Target, a VapC family toxin of a type II toxin-antitoxin system from Xanthobacteraceae: MTGFLLDTNVISELTRPDRNPRVVAFLDALEDGYVSVVTLHELAFGLERLQDGARRRALTEAVERFLALYSDRILSVHTPEAKAAAVLRAAQAQRGRGLHLADSLIAATALVHGLTLATRNTADFTGLGVALHDSFQA

Starting binder, a nanobody (VHH): QVQLQESGGGLVQAGGSLRLSCAGSGRTDGIKYYAWFRQAPGKEREFVSSISKKSGKTVYRDSVKGRFTIARDNAANAVYLQMNSLKPEDTAVYYCAAISLLYLKFYWGQGTQVTVSS

Computed backbone of the complex, before any changes:
Amino acid sequence: MTGFLLDTNVISELTRPDRNPRVVAFLDALEDGYVSVVTLHELAFGLERLQDGARRRALTEAVERFLALYSDRILSVHTPEAKAAAVLRAAQAQRGRGLHLADSLIAATALVHGLTLATRNTADFTGLGVALHDSFQA
Amino acid sequence: QVQLQESGGGLVQAGGSLRLSCAGSGRTDGIKYYAWFRQAPGKEREFVSSISKKSGKTVYRDSVKGRFTIARDNAANAVYLQMNSLKPEDTAVYYCAAISLLYLKFYWGQGTQVTVSS
Repeated sequence: MTGFLLDTNVISELTRPDRNPRVVAFLDALEDGYVSVVTLHELAFGLERLQDGARRRALTEAVERFLALYSDRILSVHTPEAKAAAVLRAAQAQRGRGLHLADSLIAATALVHGLTLATRNTADFTGLGVALHDSFQA
Repeated sequence: QVQLQESGGGLVQAGGSLRLSCAGSGRTDGIKYYAWFRQAPGKEREFVSSISKKSGKTVYRDSVKGRFTIARDNAANAVYLQMNSLKPEDTAVYYCAAISLLYLKFYWGQGTQVTVSS
């Protein structure tokens, strides 16, 4: 197993007071973690939606400090990722399934870089040819 | 739990070098990363560099790559930052940090002043 691409729900779990201890243990043991720029967008959007105030500022600061530890492992969407995501979306549409753009780009990023996608929602990614890890289960 | 004490700051001319040290004491189990941050007057504290306690893998802010080197000595509970080719824009208070994901905490030192004169 080469490394992990961390989905938004895995990283955002750290900001919850009732955070899943299995997710914490997984991240604590992990040395080869990556983050898609799409996940960075989703985290930033979630923070910008909060009411301006002390809570929003504290969460923003915590997330930014945590992501700084991954600063050389934030993966961008380039031509290979965009094309792979289109293939995944078209294939799912032919099977009568919807695949959201963000999920397709995250899955495509994992495929292009040979990474295992760590996520709570493994069912959303089943059958896409990407290796999956449910970080919320032992 | 872990307590951190920085040293090695001071005044240096542009182009010069300094080596910062950070001595750790107390419990370090559960610490995953050590890092250096800095804060210039009127600015927010910003990331400089980090090192994994276990693997020794390093990360650097782009503006310091090739000039700064982070190292750790786990037996001594110590972290170092070698700063070469210093520029006036490197002037800041430098903070050592220990990061625990288990406790979801950053443990900070008190900071050491670095001043780079032109």

The site on the target combines helical residues, including Leu14, Leu27, Asp28, Arg65, Phe66 and Leu69, with loop residues such as Arg19, Glu31, Asp72 and Arg73. Numbering is sequential along each chain and follows no antibody scheme. All structures and binding effects here are computed, and none is measured in a laboratory. Each round is compared with the template, the best design up to that point.

## Round 1: S52H

What does S52H do in the binder's CDR2?

Result: It is predicted to weaken binding, so the template stays. Ser52 hydrogen-bonds to the target's Glu31, while the histidine variant has no reliable modelled pose. The ring may be too bulky here.

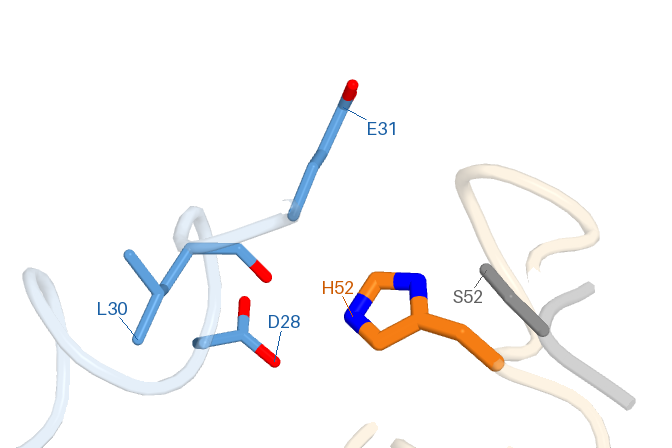
S52H near the target's Asp28, Leu30 and Glu31, with the old side chain gray, the new one orange and target residues blue. Here and below, any dashes link polar atoms that lie close in one sampled model; the text follows the consensus of the predictions, so the two can differ.

## Round 2: S55K

How does S55K, also in CDR2, fare?

Result: This variant is expected to be a weaker binder and is dropped. Ser55 touches and hydrogen-bonds to the target's Glu31. Lysine might seem a natural partner for that acid, but no dependable pose emerges, leaving the cause unclear.

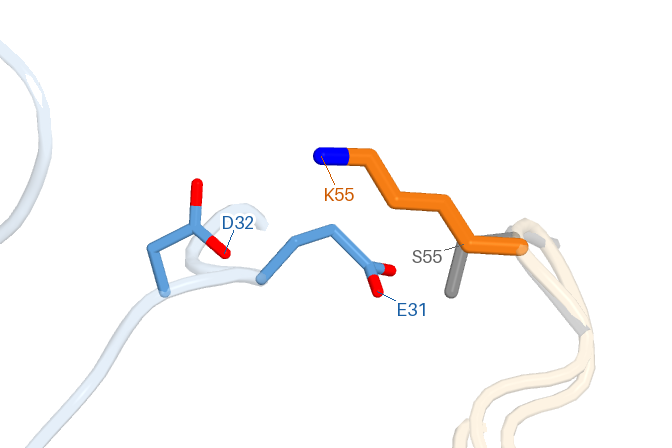
S55K beside the target's Glu31 and Asp32.

## Round 3: Y33V

What follows from Y33V in CDR1?

Result: The substitution is predicted to be very harmful and is discarded. Tyr33 rests against the target's Leu69. The variant's placement is uncertain, but valine is probably too short to replace the ring.

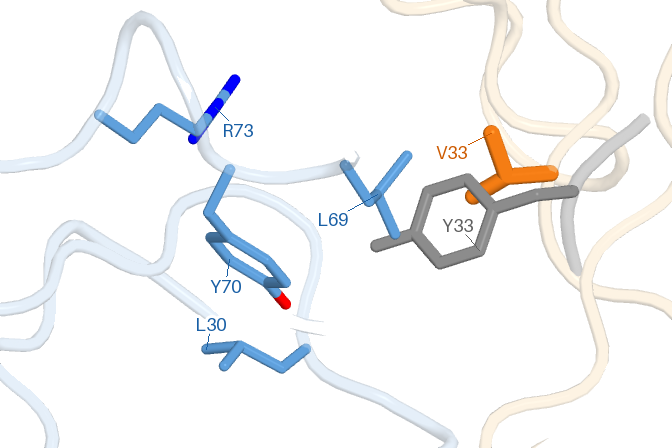
Y33V with the target's Leu30, Leu69, Tyr70 and Arg73.

## Round 4: F106V

What is the effect of F106V in CDR3?

Result: It is predicted to weaken binding greatly, and Phe106 stays. The ring lies against the target's Arg65, whose long, flat-tipped side chain suits an aromatic partner. Valine presumably offers too little surface, though its pose is unreliable.

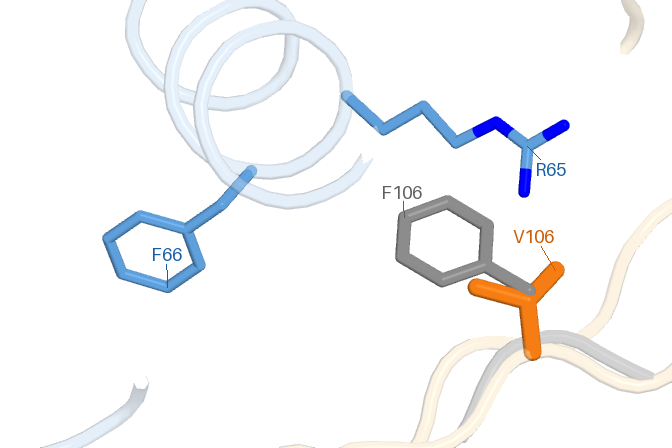
F106V, laid onto the template's pose, near the target's Arg65 and Phe66.

## Round 5: K57Q

How does K57Q in CDR2 compare?

Result: It is predicted to be harmless but no improvement, so the template stands. Lys57 sits near the target's like-charged Arg73, and glutamine replaces that pairing with a hydrogen bond. The contacts do not explain why this brings no gain.

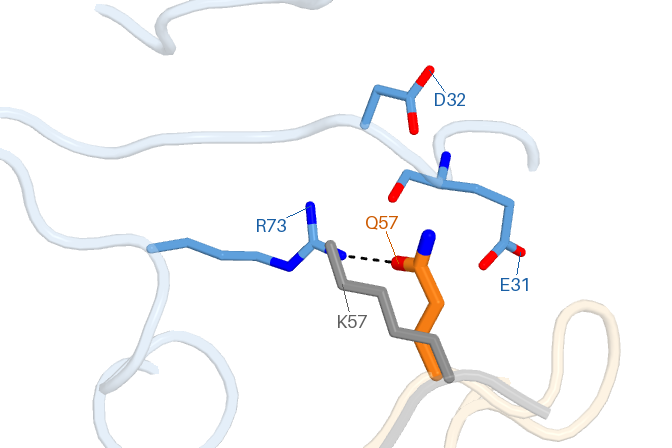
K57Q near the target's Glu31, Asp32 and Arg73.

## Round 6: L102F

What happens with L102F in CDR3?

Result: Predicted binding is about unchanged, and leucine stays. Leu102 grazes the target's Val24, whereas phenylalanine rests on it and forms a backbone hydrogen bond to the target's Arg19. Extra packing here seems to count for little.

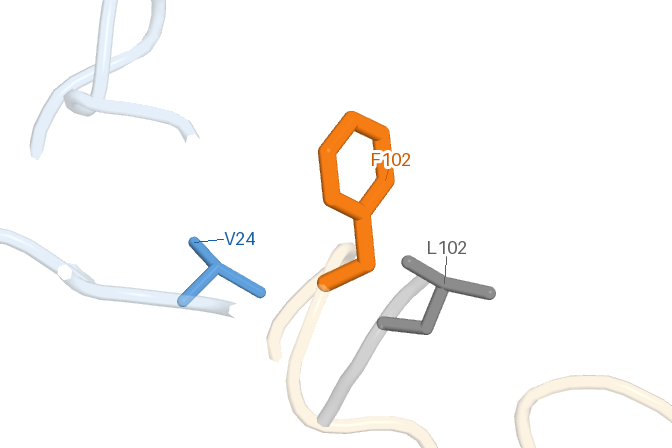
L102F beside the target's Val24.

## Round 7: L101Y

What about L101Y, next door in CDR3?

Result: A much weaker binder is expected, so the substitution is dropped. Leu101 nestles against the target's hydrophobic Leu27 and Phe66. The tyrosine variant cannot be placed with confidence, perhaps because the ring is too large for the space.

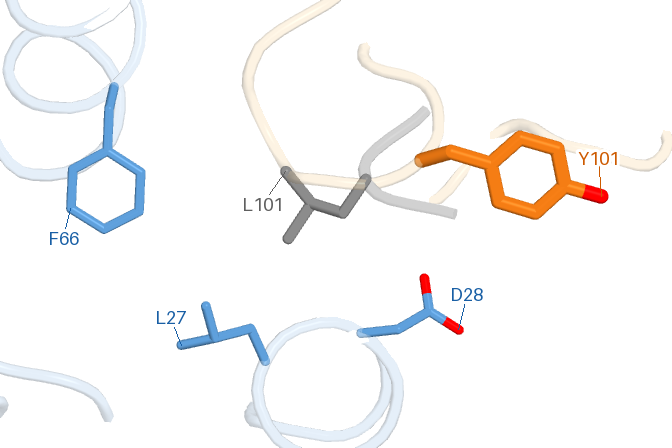
L101Y with the target's Leu27, Asp28 and Phe66.

## Round 8: S50G and T58L

How do S50G and T58L fare together in CDR2?

Result: The pair is predicted to be harmful and is set aside. Ser50 only brushes the target's Leu69, Thr58 has no consistent target contact, and the variant's pose is uncertain. These contacts neither explain the loss nor single out a substitution.

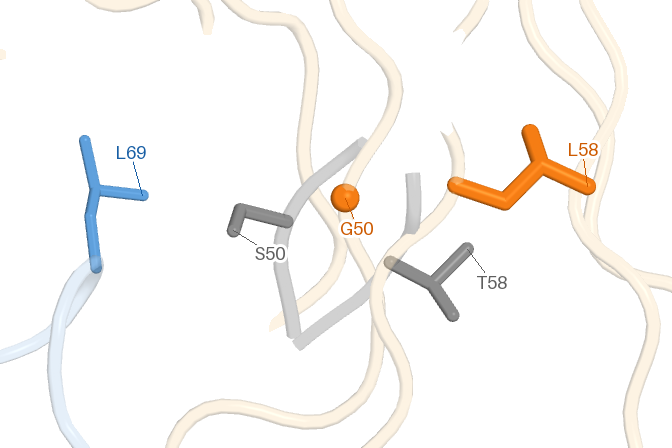
S50G and T58L, shown with the target's Leu69.

## Round 9: L104F

What does L104F do in CDR3?

Result: It is predicted to strengthen binding greatly, and the variant becomes the template. Leu104 touches the target's Leu14 and Arg19. Phenylalanine keeps Leu14, leaves Arg19 and reaches Thr15, Ala62, Val63 and Phe66, apparently filling a largely hydrophobic pocket between helices. The binder's framework Phe37 also gains contact with the target's Arg65.

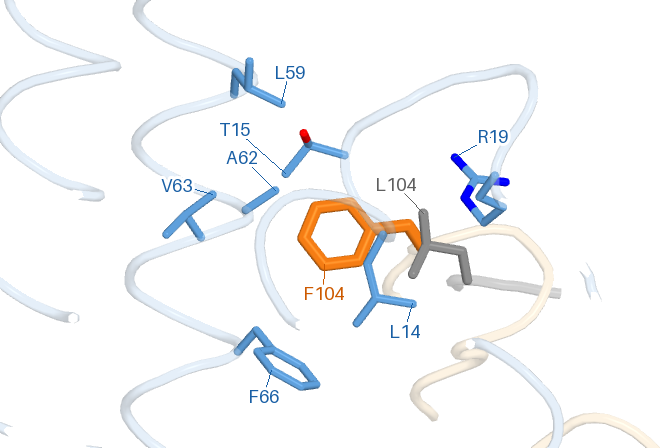
L104F among the target's Leu14, Thr15, Arg19, Leu59, Ala62, Val63 and Phe66.

## Round 10: K57R and L102R

What comes of combining K57R in CDR2 with L102R in CDR3?

Result: The pair is predicted to be helpful, and both are carried forward. In the template, Lys57 forms a salt bridge with the target's Asp32. Arginine pairs with Asp72 instead and lies against Arg73, despite their like charges. The binder's Arg102 loses leucine's contact with the target's Val24 but keeps the backbone hydrogen bond to Arg19, now present in the template. This round cannot divide the credit.

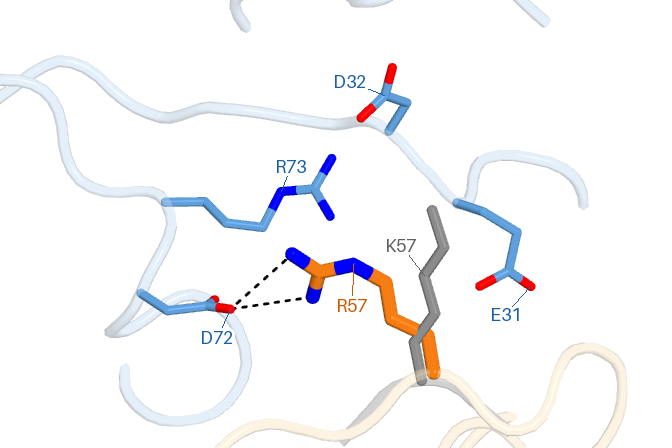
K57R near the target's Glu31, Asp32, Asp72 and Arg73.

## Round 11: R102E

How does the charge reversal R102E in CDR3 fare?

Result: It is predicted to weaken binding, so Arg102 stays. The backbone hydrogen bond to the target's Arg19 survives, and the contacts do not account for the loss. Repulsion from the target's Asp28 is one possibility.

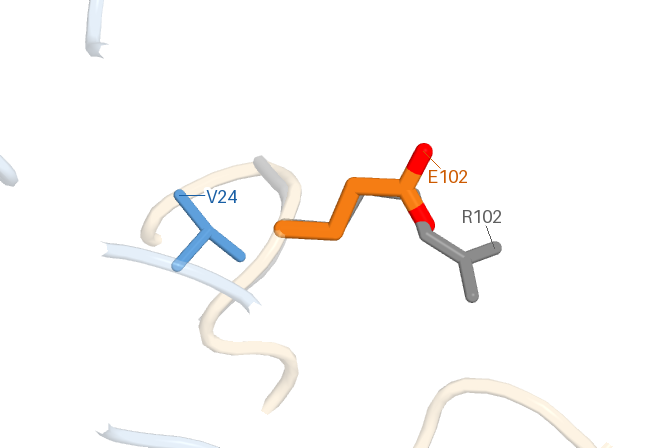
R102E beside the target's Val24.

## Round 12: S52K and L101F

What follows from S52K in CDR2 with L101F in CDR3?

Result: Together they are predicted to be very harmful, and neither is kept. Lys52 trades serine's hydrogen bond to the target's Glu31 for one to the Leu30 backbone, and the binder's Lys32 and Ser55 lose a salt bridge and packing, respectively, with Glu31. Phe101 adds the target's Leu14 and Leu69 to leucine's partners, Leu27 and Phe66, while the binder's Ile99 gains Phe66. Either substitution could be responsible, since larger residues also fare poorly at each position in rounds 1 and 7.

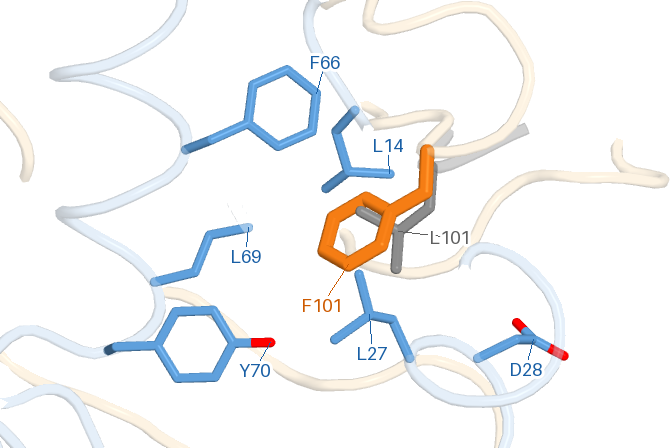
L101F among the target's Leu14, Leu27, Asp28, Phe66, Leu69 and Tyr70.

## Round 13: Y103F and F106N

What do Y103F and F106N do together in CDR3?

Result: This variant is expected to be a far weaker binder and is discarded. Either ring at 103 only skims the target's Arg19. Phe106 lies against the target's Arg65 and Phe66, whereas asparagine hardly reaches Arg65. The binder's Phe104 also loses Phe66, and its Arg102 swaps the Arg19 bond for a salt bridge with the target's Asp28. Round 4 points toward F106N as the cause, though it is not isolated here.

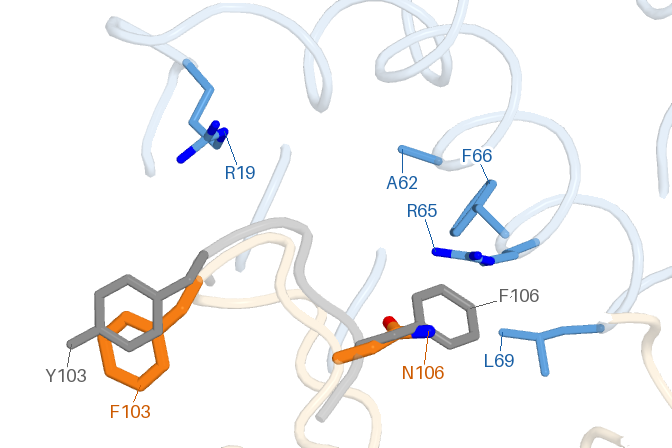
Y103F and F106N with the target's Arg19, Ala62, Arg65, Phe66 and Leu69.

## Round 14: S55F and R57Y

How do S55F and R57Y compare with the template in CDR2?

Result: They are predicted to strengthen binding, and both enter the template. Phe55 gives up serine's hydrogen bond to the target's Glu31 and spreads across Ala29, Leu30 and Glu31. Tyr57 replaces the salt bridge to the target's Asp72 with a hydrogen bond and rests on Asp72 and Arg73, without the like-charge pairing.

Elsewhere, the binder's Tyr33 gains a hydrogen bond to the target's Tyr70, while its Phe47 and Leu101 reach Leu69 and Leu14, respectively. Its Lys32 and Ser52 lose their polar links to Glu31, and its Ile99 leaves Leu69. Broader packing seems to outweigh those losses, but neither ring can be credited alone.

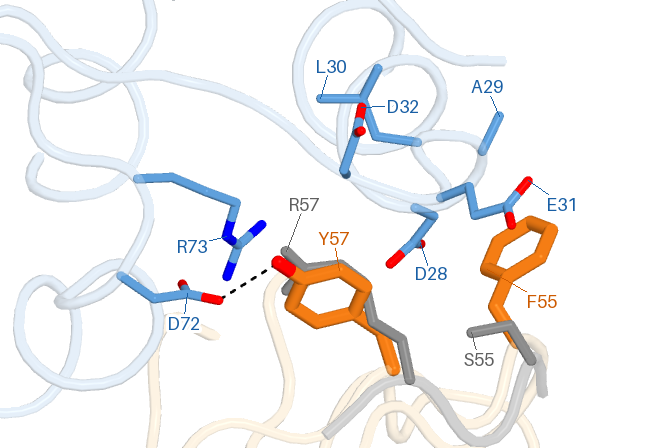
S55F and R57Y along the target's Asp28, Ala29, Leu30, Glu31, Asp32, Asp72 and Arg73.

## Round 15: Y33K and F104I

What is the effect of Y33K in CDR1 with F104I in CDR3?

Result: Predicted binding weakens sharply, and the template is unchanged. Tyr33 engages the target's Leu69 and Tyr70, and Phe104 occupies the pocket by Leu14 and Phe66. The variant has no trustworthy pose. Both lost rings may matter, as rounds 3 and 9 suggest.

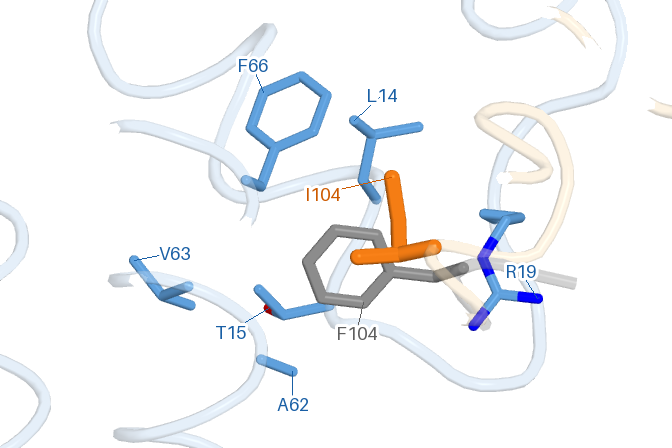
F104I, laid onto the template's pose, among the target's Leu14, Thr15, Arg19, Ala62, Val63 and Phe66.

## Round 16: R102L

What happens when R102L restores the original CDR3 residue?

Result: It is predicted to be harmless, with no real gain, so Arg102 stays. The backbone hydrogen bond to the target's Arg19 persists, though the binder's Leu101 loses touch with the target's Leu14. This hints that K57R drives the gain in round 10, although the template has since changed.

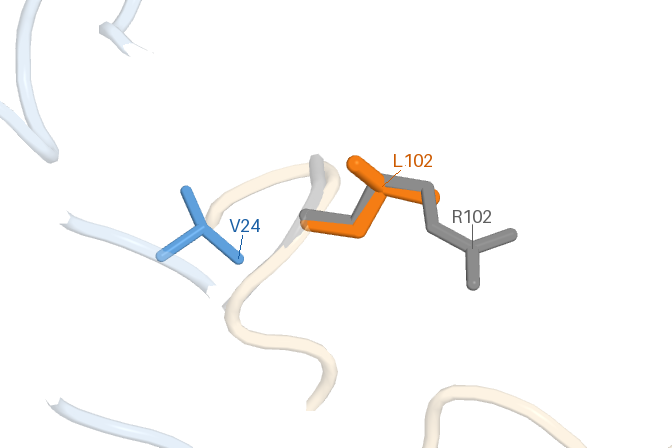
R102L beside the target's Val24.

## What this target wants

The best design, from round 14, carries S55F, K57Y, L102R and L104F relative to the start. It has a confidently modelled interface and is expected to be a far stronger binder.

Final sequence: QVQLQESGGGLVQAGGSLRLSCAGSGRTDGIKYYAWFRQAPGKEREFVSSISKKFGYTVYRDSVKGRFTIARDNAANAVYLQMNSLKPEDTAVYYCAAISLRYFKFYWGQGTQVTVSS

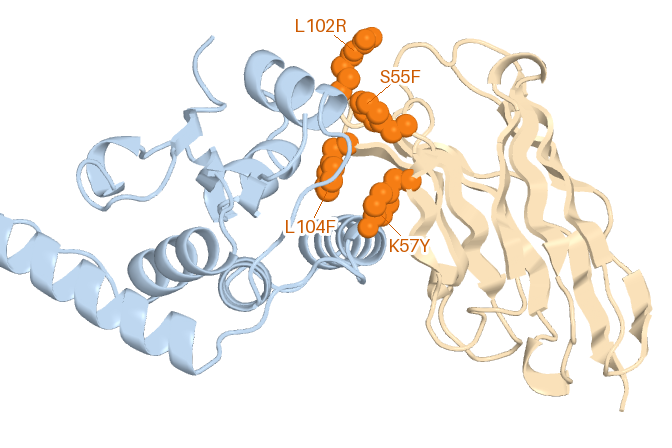
The final complex, with the target pale blue, the binder pale orange and side chains that differ from the start as orange spheres.

The predictions favor hydrophobic and aromatic side chains matched to the available space. In the binder's CDR3, they favor phenylalanine at 104 for the target's pocket around Leu14, Val63 and Phe66, leucine at 101 against Leu27 and Phe66, and phenylalanine at 106 over Arg65 and Phe66. Position 102 bonds through its backbone and tolerates leucine, phenylalanine or arginine.

In CDR1, they favor Tyr33 against the target's Leu69 and Tyr70. In CDR2, they favor a small residue at 52 and the pairing of Phe55 and Tyr57 along the target's Ala29 to Glu31, Asp72 and Arg73. The binder's Lys32 and Val59 and its framework Phe37, Phe47 and Trp108 also make contact, but are never varied.

The predictions argue against replacing the rings at 33, 104 or 106 with smaller or nonaromatic side chains, enlarging 52 or 101, and placing lysine at 55 or glutamate at 102.